Redesigning a minibinder for gluconokinase

The starting design is a 63-residue minibinder that meets its target, gluconokinase from Chloropicon roscoffensis, with two helices and the loop between them.

Starting design: MTEVERALAEFIATQERMNRNMERFAASPEFDDLDQDLALKIYDKYYDEAYAKLVEAIRRALQ

Target: MSIAVVMGVSGSGKSELCRRVVGRVGLGARWIEGDDLHPPENIAKMASGVPLDDRDRQPWLKKINARLHEVKGGASSECPVLVSCSALKESYREKLREGFEEGEVTFVWLHISDEAELQARLTGRSQHFMPASLVRSQLEALETPRGCVRLDATRPKEELAQILISHLSNRL

Backbone model:
Amino acid sequence: MSIAVVMGVSGSGKSELCRRVVGRVGLGARWIEGDDLHPPENIAKMASGVPLDDRDRQPWLKKINARLHEVKGGASSECPVLVSCSALKESYREKLREGFEEGEVTFVWLHISDEAELQARLTGRSQHFMPASLVRSQLEALETPRGCVRLDATRPKEELAQILISHLSNRL
Amino acid sequence: MTEVERALAEFIATQERMNRNMERFAASPEFDDLDQDLALKIYDKYYDEAYAKLVEAIRRALQ
Repeated sequence: MSIAVVMGVSGSGKSELCRRVVGRVGLGARWIEGDDLHPPENIAKMASGVPLDDRDRQPWLKKINARLHEVKGGASSECPVLVSCSALKESYREKLREGFEEGEVTFVWLHISDEAELQARLTGRSQHFMPASLVRSQLEALETPRGCVRLDATRPKEELAQILISHLSNRL
Repeated sequence: MTEVERALAEFIATQERMNRNMERFAASPEFDDLDQDLALKIYDKYYDEAYAKLVEAIRRALQ
């Protein structure tokens, strides 16, 4: 069983990478978009302009972890399970891997640190404005993961998908 | 008000509200790195919905 958490800042391309990987592997591969597991209350709060707090986030992280345990019970050992989640802090990563044995969950870090490149990605992707302070705060919040698969987010997504598939196939 | 005028006003109001919300988040110490993807996803959804209504209204007005 290969469970991978694809992590990184907003704009690093986590969802697109996951989509390409499951598309290439095909039948049996699973992608869980972490944001899809937010309860409606969290979505309504954010939509009204009120930020979440830790009491809002903890049930969400627990739900992602529970979903990973659920799919582990049903998945073949040859097919990957991917989760997309920013997971920039070690405490978040610990919550996501809770109850798994060492090595069962691989963190895949889509690395990008060039603030100007990241800002351009976020602005060019949508017609809304992303404040530069939010771009910077993500980079400052990142607690560099240890023992992860590090991928250069500035490379073509097809290339990154092939590298990731190779890592997940090599169980060493 | 015509359907087009109503849809355009709604589109503009949606954009203005989401910009204000993003500025509030940027100023809030409670806002976290985990929340940024969700905020952008919500904004993209509301934009797409308002845009689709505007495009459809224009198509009906031109038929």

The binder's first helix lies against target residues 46 to 51, P131 and L134. The loop and the beginning of the second helix carry acidic side chains that pair with target K14, R57 and K89, and that helix runs on past target H38, A47, Q127 and H128. All structures here are computed, and every effect on binding is a model's judgment of the interface, with nothing measured. Swaps always refer to the binder, and each variant is built on and compared with the working design, the best one so far.

Hypothetically, would D32F make this binder worse at binding the target or better? Worse, the model predicts. In the binder's loop, D32 forms a salt bridge with target K89 and a hydrogen bond with target Y92. Phenylalanine can make neither and moves over to target L134 and S137, a nonpolar contact that apparently fails to repay the loss. D32 stays.

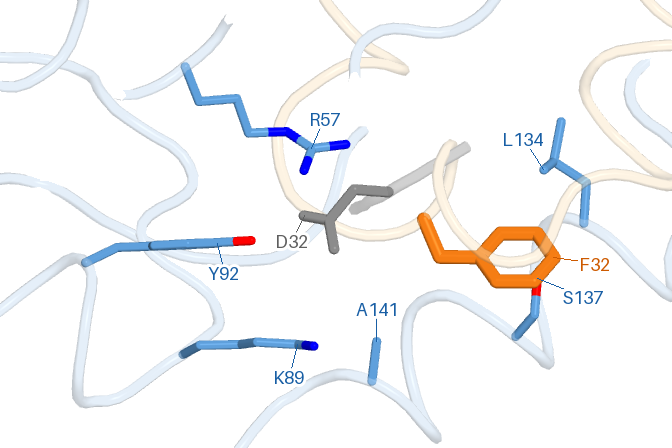
D32F beside target R57, K89, Y92 and L134, with the old side chain gray, the new one orange and target residues blue. Only one of the repeated predictions is pictured each time, with dashes for its possible hydrogen bonds; some don't hold up in repeat predictions, and the text doesn't count them.

Tighter or looser binding after D37Y? Much looser, by prediction. D37, in the second helix, hydrogen-bonds to target S10 and pairs with target K14. The variant cannot be placed reliably, so its contacts are unknown, but a bulky neutral ring is probably a poor substitute for a compact carboxylate here. The swap is dropped.

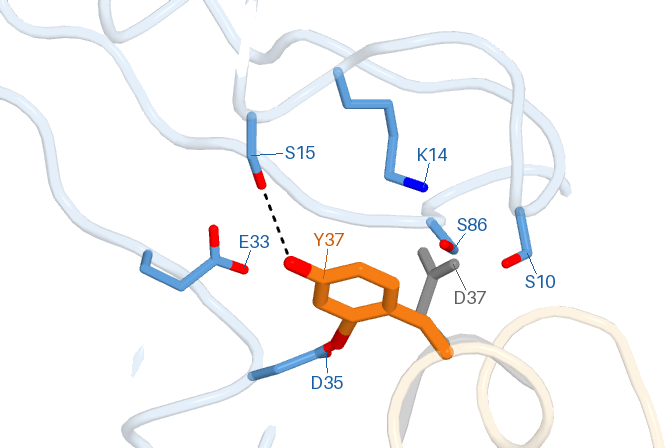
D37Y with target S10, K14, D35 and S86.

What's the predicted binding outcome of L34F/A39R? A reduction. Binder L34 rests against target W60, L61 and Y92, while phenylalanine leaves the first two and reaches target R57, L88, K89 and A141. Arginine at 39 leans on target M46, which alanine only grazed. The binder's E30 meanwhile loses its hold on target P51 and R57, so the added bulk may displace the loop. Neither swap is kept.

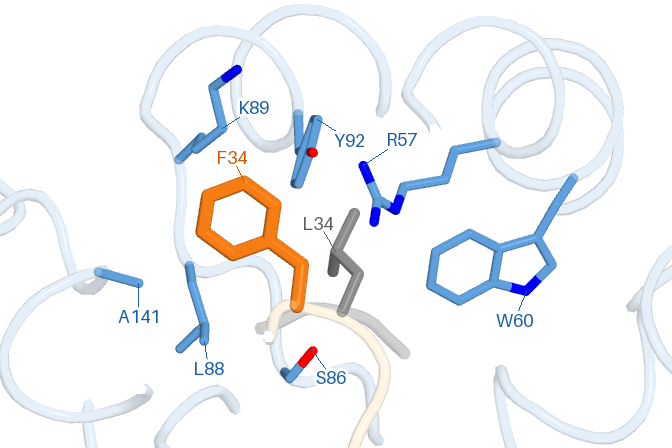
L34F among target R57, W60, L88, K89 and Y92.

Would M18N/Y47W be expected to make binding worse or better? Better. In the first helix, M18 has no lasting contact, and asparagine just brushes target H128. In the second, tryptophan keeps the tyrosine's contact with target Q127 and adds a hydrogen bond to its backbone. Binder N19 also settles against target F129. A closer fit along this target loop may explain the gain, though the credit cannot be divided. Both swaps enter the working design.

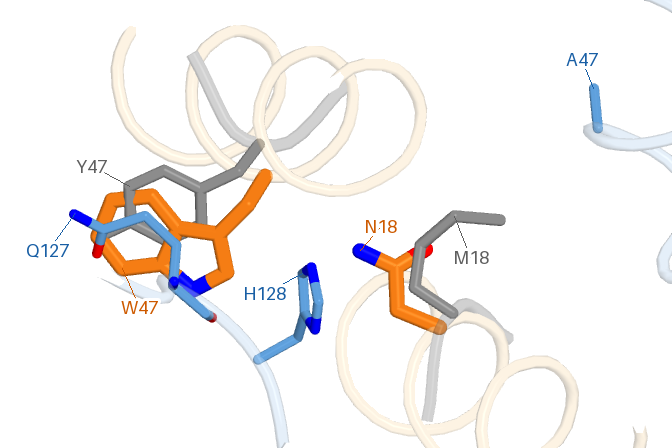
M18N/Y47W with target A47, Q127 and H128.

Is binding modelled as tighter or looser after A26D/D32E/D33P/I42F? Far looser, and the model finds no dependable placement. The swaps put a charge where A26 meets nonpolar target P131 and L134, lengthen the acid that pairs with target K89, remove the aspartate beside target S86 and L88, and enlarge the side chain facing target I43 and A47. Any of these could be responsible, and the set is discarded.

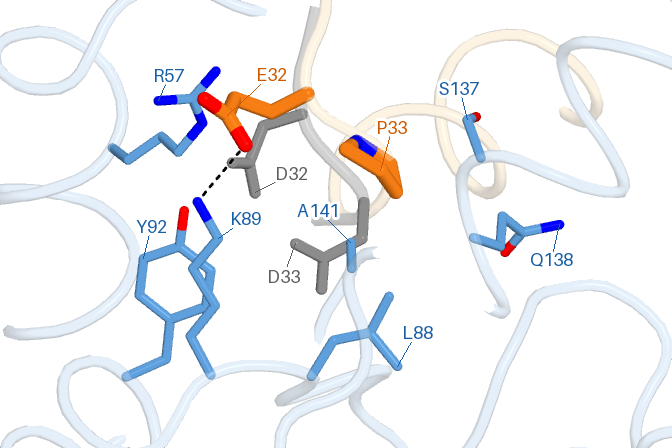
D32E and D33P with target R57, K89, Y92 and Q138.

What does the model predict for D33P/Q36L/L38F/I42V? An improvement in binding. L38 touched only target H38, whereas phenylalanine fills a site lined by target D35, H38, N42, I43, M46 and L52. Proline, well suited to the start of a helix, trades target S86 and L88 for S137, Q138 and A141. Leucine at 36 keeps the glutamine's neighbors, including nonpolar target M130 and L134, and valine at 42 shifts from target I43 toward M46 while staying by A47.

The ring at 38 is a plausible contributor, but no swap is isolated. D33P also appeared in the previous variant, so it is tolerated in at least some company. All four are carried forward.

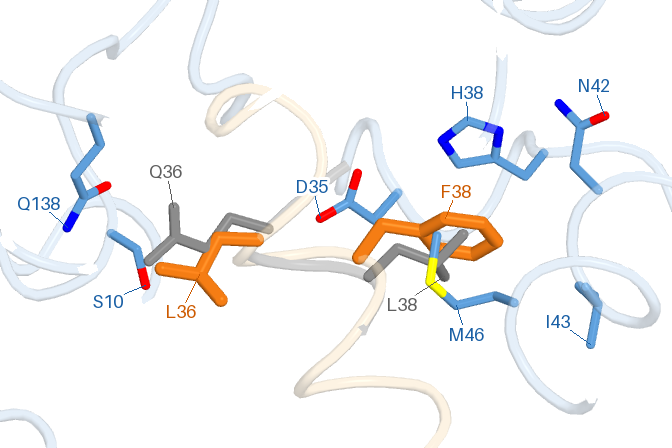
L38F and Q36L with target S10, H38, N42, I43, M46 and Q138.

Hypothetically, would N21F/L34Q/D37Y/D44I weaken binding or strengthen it? It is predicted to weaken it greatly. Phenylalanine at 21 touches target M46 but gives up a hydrogen bond to the target A47 backbone. Glutamine at 34 bonds to the target L88 backbone and leaves W60. Tyrosine at 37 bonds to target S15 in place of S10, S86 and K14, and isoleucine at 44 exchanges hydrogen bonds with target H128 for contact with R125 and S126. The lost polar pairings probably outweigh the new contacts, and the working design stands.

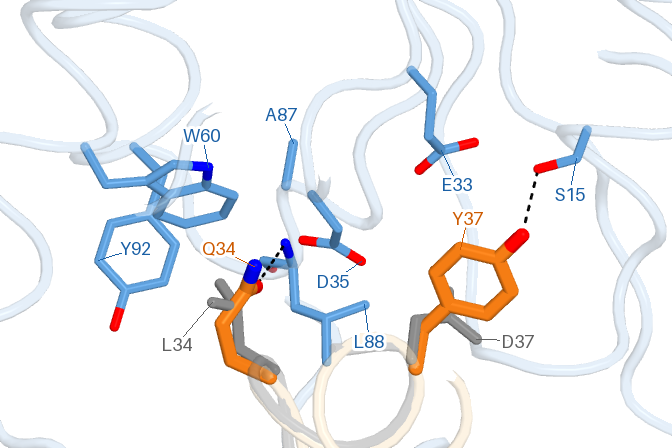
L34Q and D37Y with target S15, D35, W60, L88 and Y92.

Tighter or looser predicted binding after A26Q/E30R? Much looser. Glutamine keeps the alanine's contacts with target P131 and L134, while arginine only skims target P51, where E30 rested. Binder N19 and M22 come away from target F129 and P131. The longer side chain at 26 may nudge the first helix aside, or the reversed charge may unsettle the loop. Both swaps are set aside.

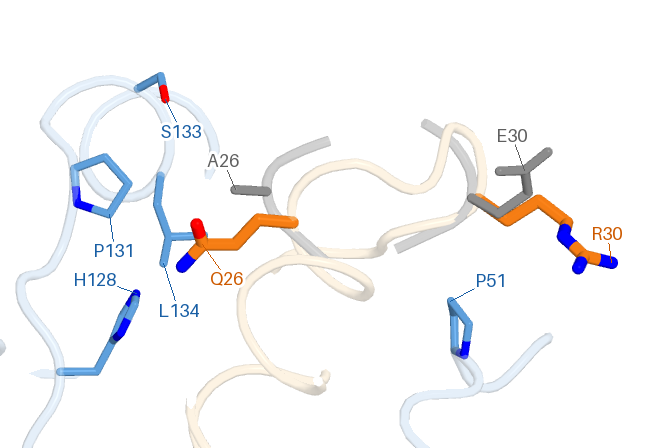
A26Q/E30R near target P51, P131 and L134.

What's the computed binding outcome of M22I/P33Y/D35W/D37Y? A large reduction, with no trustworthy structure for the complex. The variant alters M22, which lay against target M130 and P131, and replaces P33 beside target Q138. It also removes the acids that paired with target R57 and K14. Three large rings so close together may not fit, and D37Y has already fared badly alone. Nothing is kept.

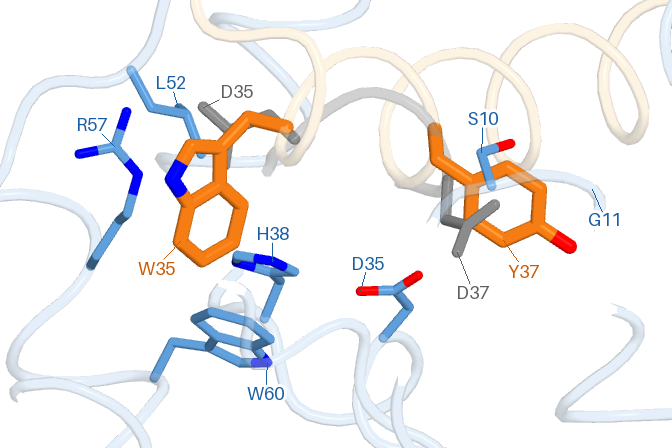
D35W and D37Y, laid onto the earlier design's pose, with target S10, H38, L52 and R57.

Would L34K/L36P, in principle, make this a worse binder or a better one? Far worse, says the prediction, which again cannot settle on a binding position. Lysine brings a charge to where leucine met target W60, L88 and Y92. Proline replaces the leucine against target S10, M130, L134 and Q138, and could distort the second helix. The variant is dropped.

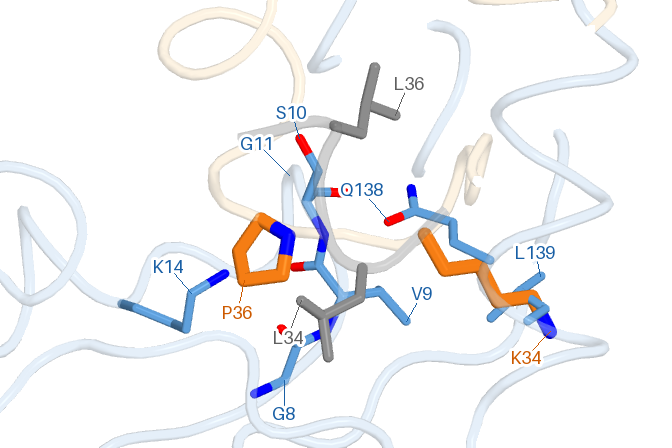
L34K/L36P, laid onto the earlier design's pose, with target S10, K14, Q138 and L139.

Should we expect tighter or looser binding after L34G? Tighter, in the model. Glycine gives up the leucine's contacts with target W60 and Y92 and only grazes target S86 and L88, while binder D32 regains a hydrogen bond to target Y92. Removing the side chain may relieve crowding and let the neighboring loop settle. That would fit the variants with phenylalanine, glutamine or lysine here, although each carried other swaps. G34 joins the working design.

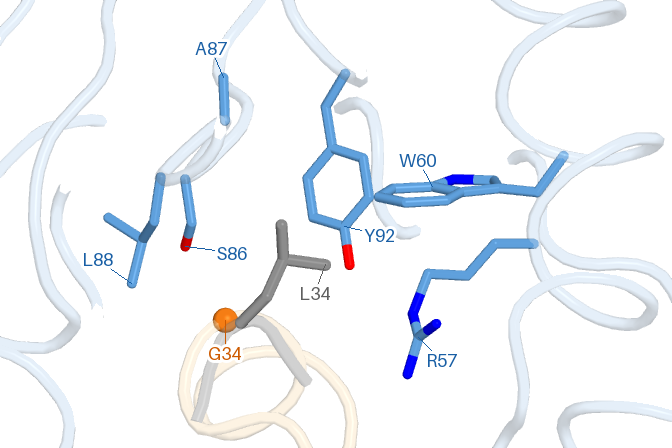
L34G with target W60, S86, L88 and Y92.

What binding outcome is predicted for D35W? A steep reduction. Binder D35 forms a salt bridge with target R57. Tryptophan instead touches target H38, L52, D56 and R57 and bonds to the L52 backbone, but binder F25 and F31 both lose target P51. The ring seems to cost both a charge pair and the fit of its neighbors, so the aspartate stays.

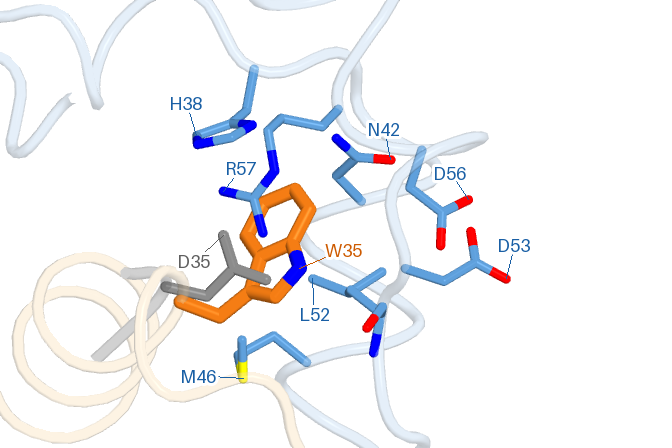
D35W among target H38, L52, D56 and R57.

Hypothetically, does E23Q/F25L/F38Y/A39G make binding worse or better? Much worse, as modelled. Position 23 still touches target F129, and tyrosine at 38 keeps the phenylalanine's contacts while adding a hydrogen bond to the target I43 backbone. However, leucine at 25 no longer reaches target V50 or L134, and glycine at 39 nearly loses target M46. Thinner nonpolar contact is a possible cause, as is glycine loosening the helix. None of the four is adopted.

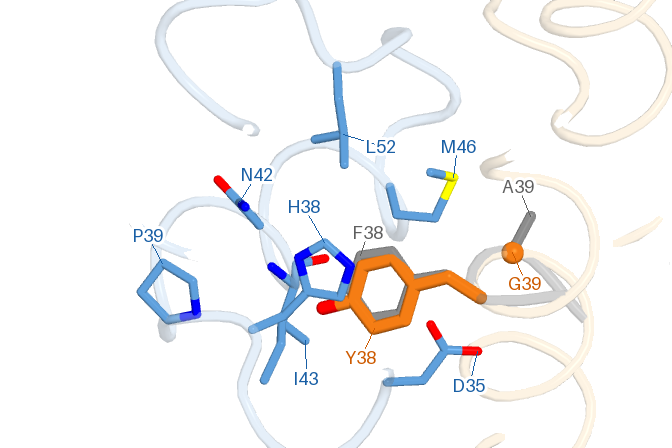
F38Y and A39G with target H38, N42, I43, M46 and L52.

Tighter or looser, by computation, after F31Q/D35E? Looser. Glutamine in the loop stays beside target P51 but loses the phenylalanine's contact with target L134. Glutamate preserves the salt bridge to target R57 and also reaches L52. Losing the ring is the more obvious suspect, though the longer acid may contribute. The working design is unchanged.

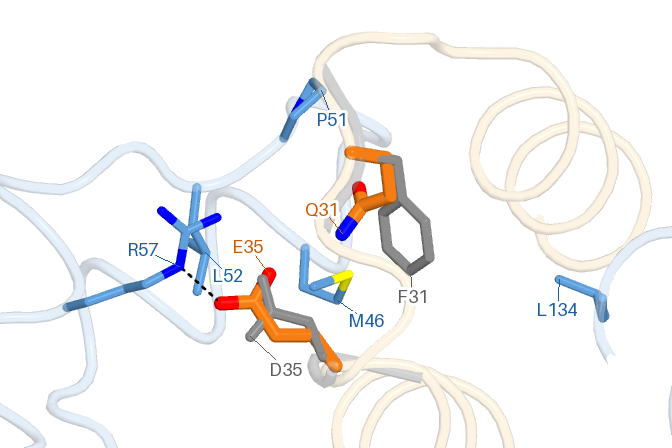
F31Q/D35E with target P51, L52, R57 and L134.

What's the expected binding outcome of L36E? A large reduction. Glutamate keeps the leucine's contacts with target S10 and Q138 and adds L134, while binder D37 loses its hydrogen bond to target S86. These small changes hardly explain the size of the drop. Since neutral glutamine and leucine have both served here, the trouble may be an unpaired charge in a partly nonpolar site. L36 stays.

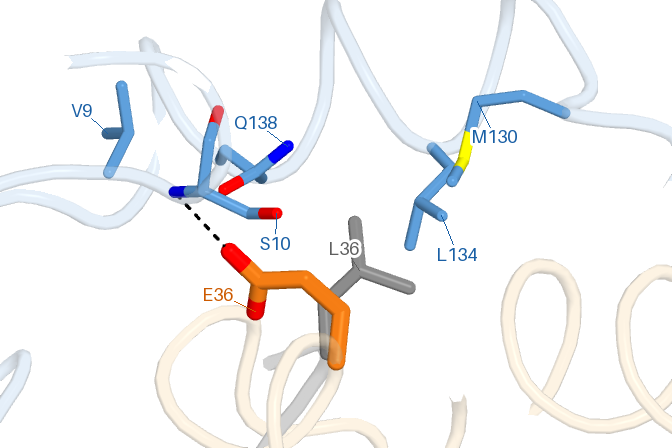
L36E with target S10, M130, L134 and Q138.

Would N18G/D37L be predicted to make this binder worse or better? Worse. Glycine retains only a trace of the asparagine's contact with target H128. Leucine at 37 has just a backbone hydrogen bond to target S10, where aspartate paired with target K14 and R125 and bonded to S10 and S86. Losing that network is the likely cause, in line with D37Y, although N18G may share the blame. Neither swap is kept.

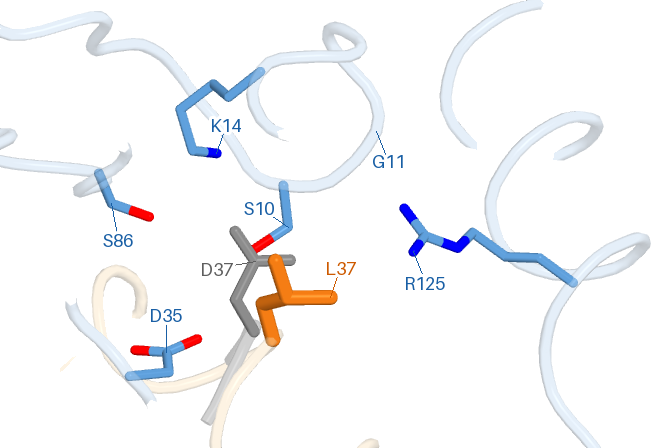
D37L with target S10, K14, S86 and R125.

The best design overall carries M18N/D33P/L34G/Q36L/L38F/I42V/Y47W. It is predicted to bind far better than the starting design, and its interface is modelled with confidence.

Final design: MTEVERALAEFIATQERNNRNMERFAASPEFDPGDLDFALKVYDKYWDEAYAKLVEAIRRALQ

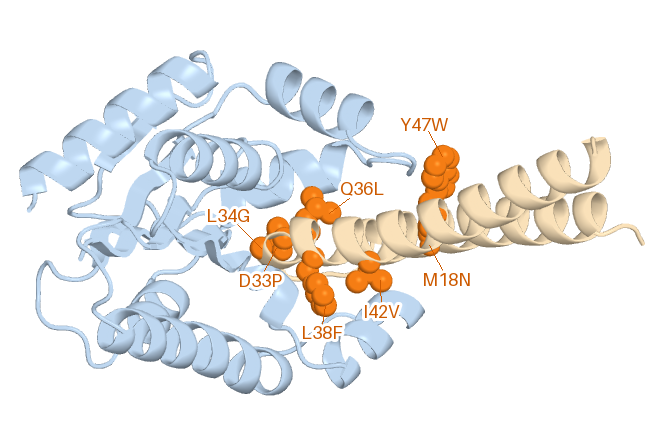
The whole final complex, with the target pale blue, the binder pale orange and the side chains that differ from the start as orange spheres.

For this target, the predictions favor aspartates at three binder positions: 32 facing target R57, K89 and Y92, 35 facing target R57, and 37 facing target S10, K14, S86 and R125. Among them they favor glycine at 34 and an uncharged residue such as leucine at 36. Each of these five positions is informed by a single-swap variant.

The remaining preferences come from combined swaps and are less certain. They point to phenylalanines at binder positions 25 and 31 against target P51 and L134, and at 38 in the site around target H38, I43 and M46. They also suggest proline at 33, compact nonpolar residues at 26, 39 and 42, and asparagine at 18 with tryptophan at 47 along target Q127 and H128. The swaps to avoid, by these predictions, are aromatic rings in place of the three aspartates, a negative charge at 36 and probably bulk at 34, even when they appear to add contacts.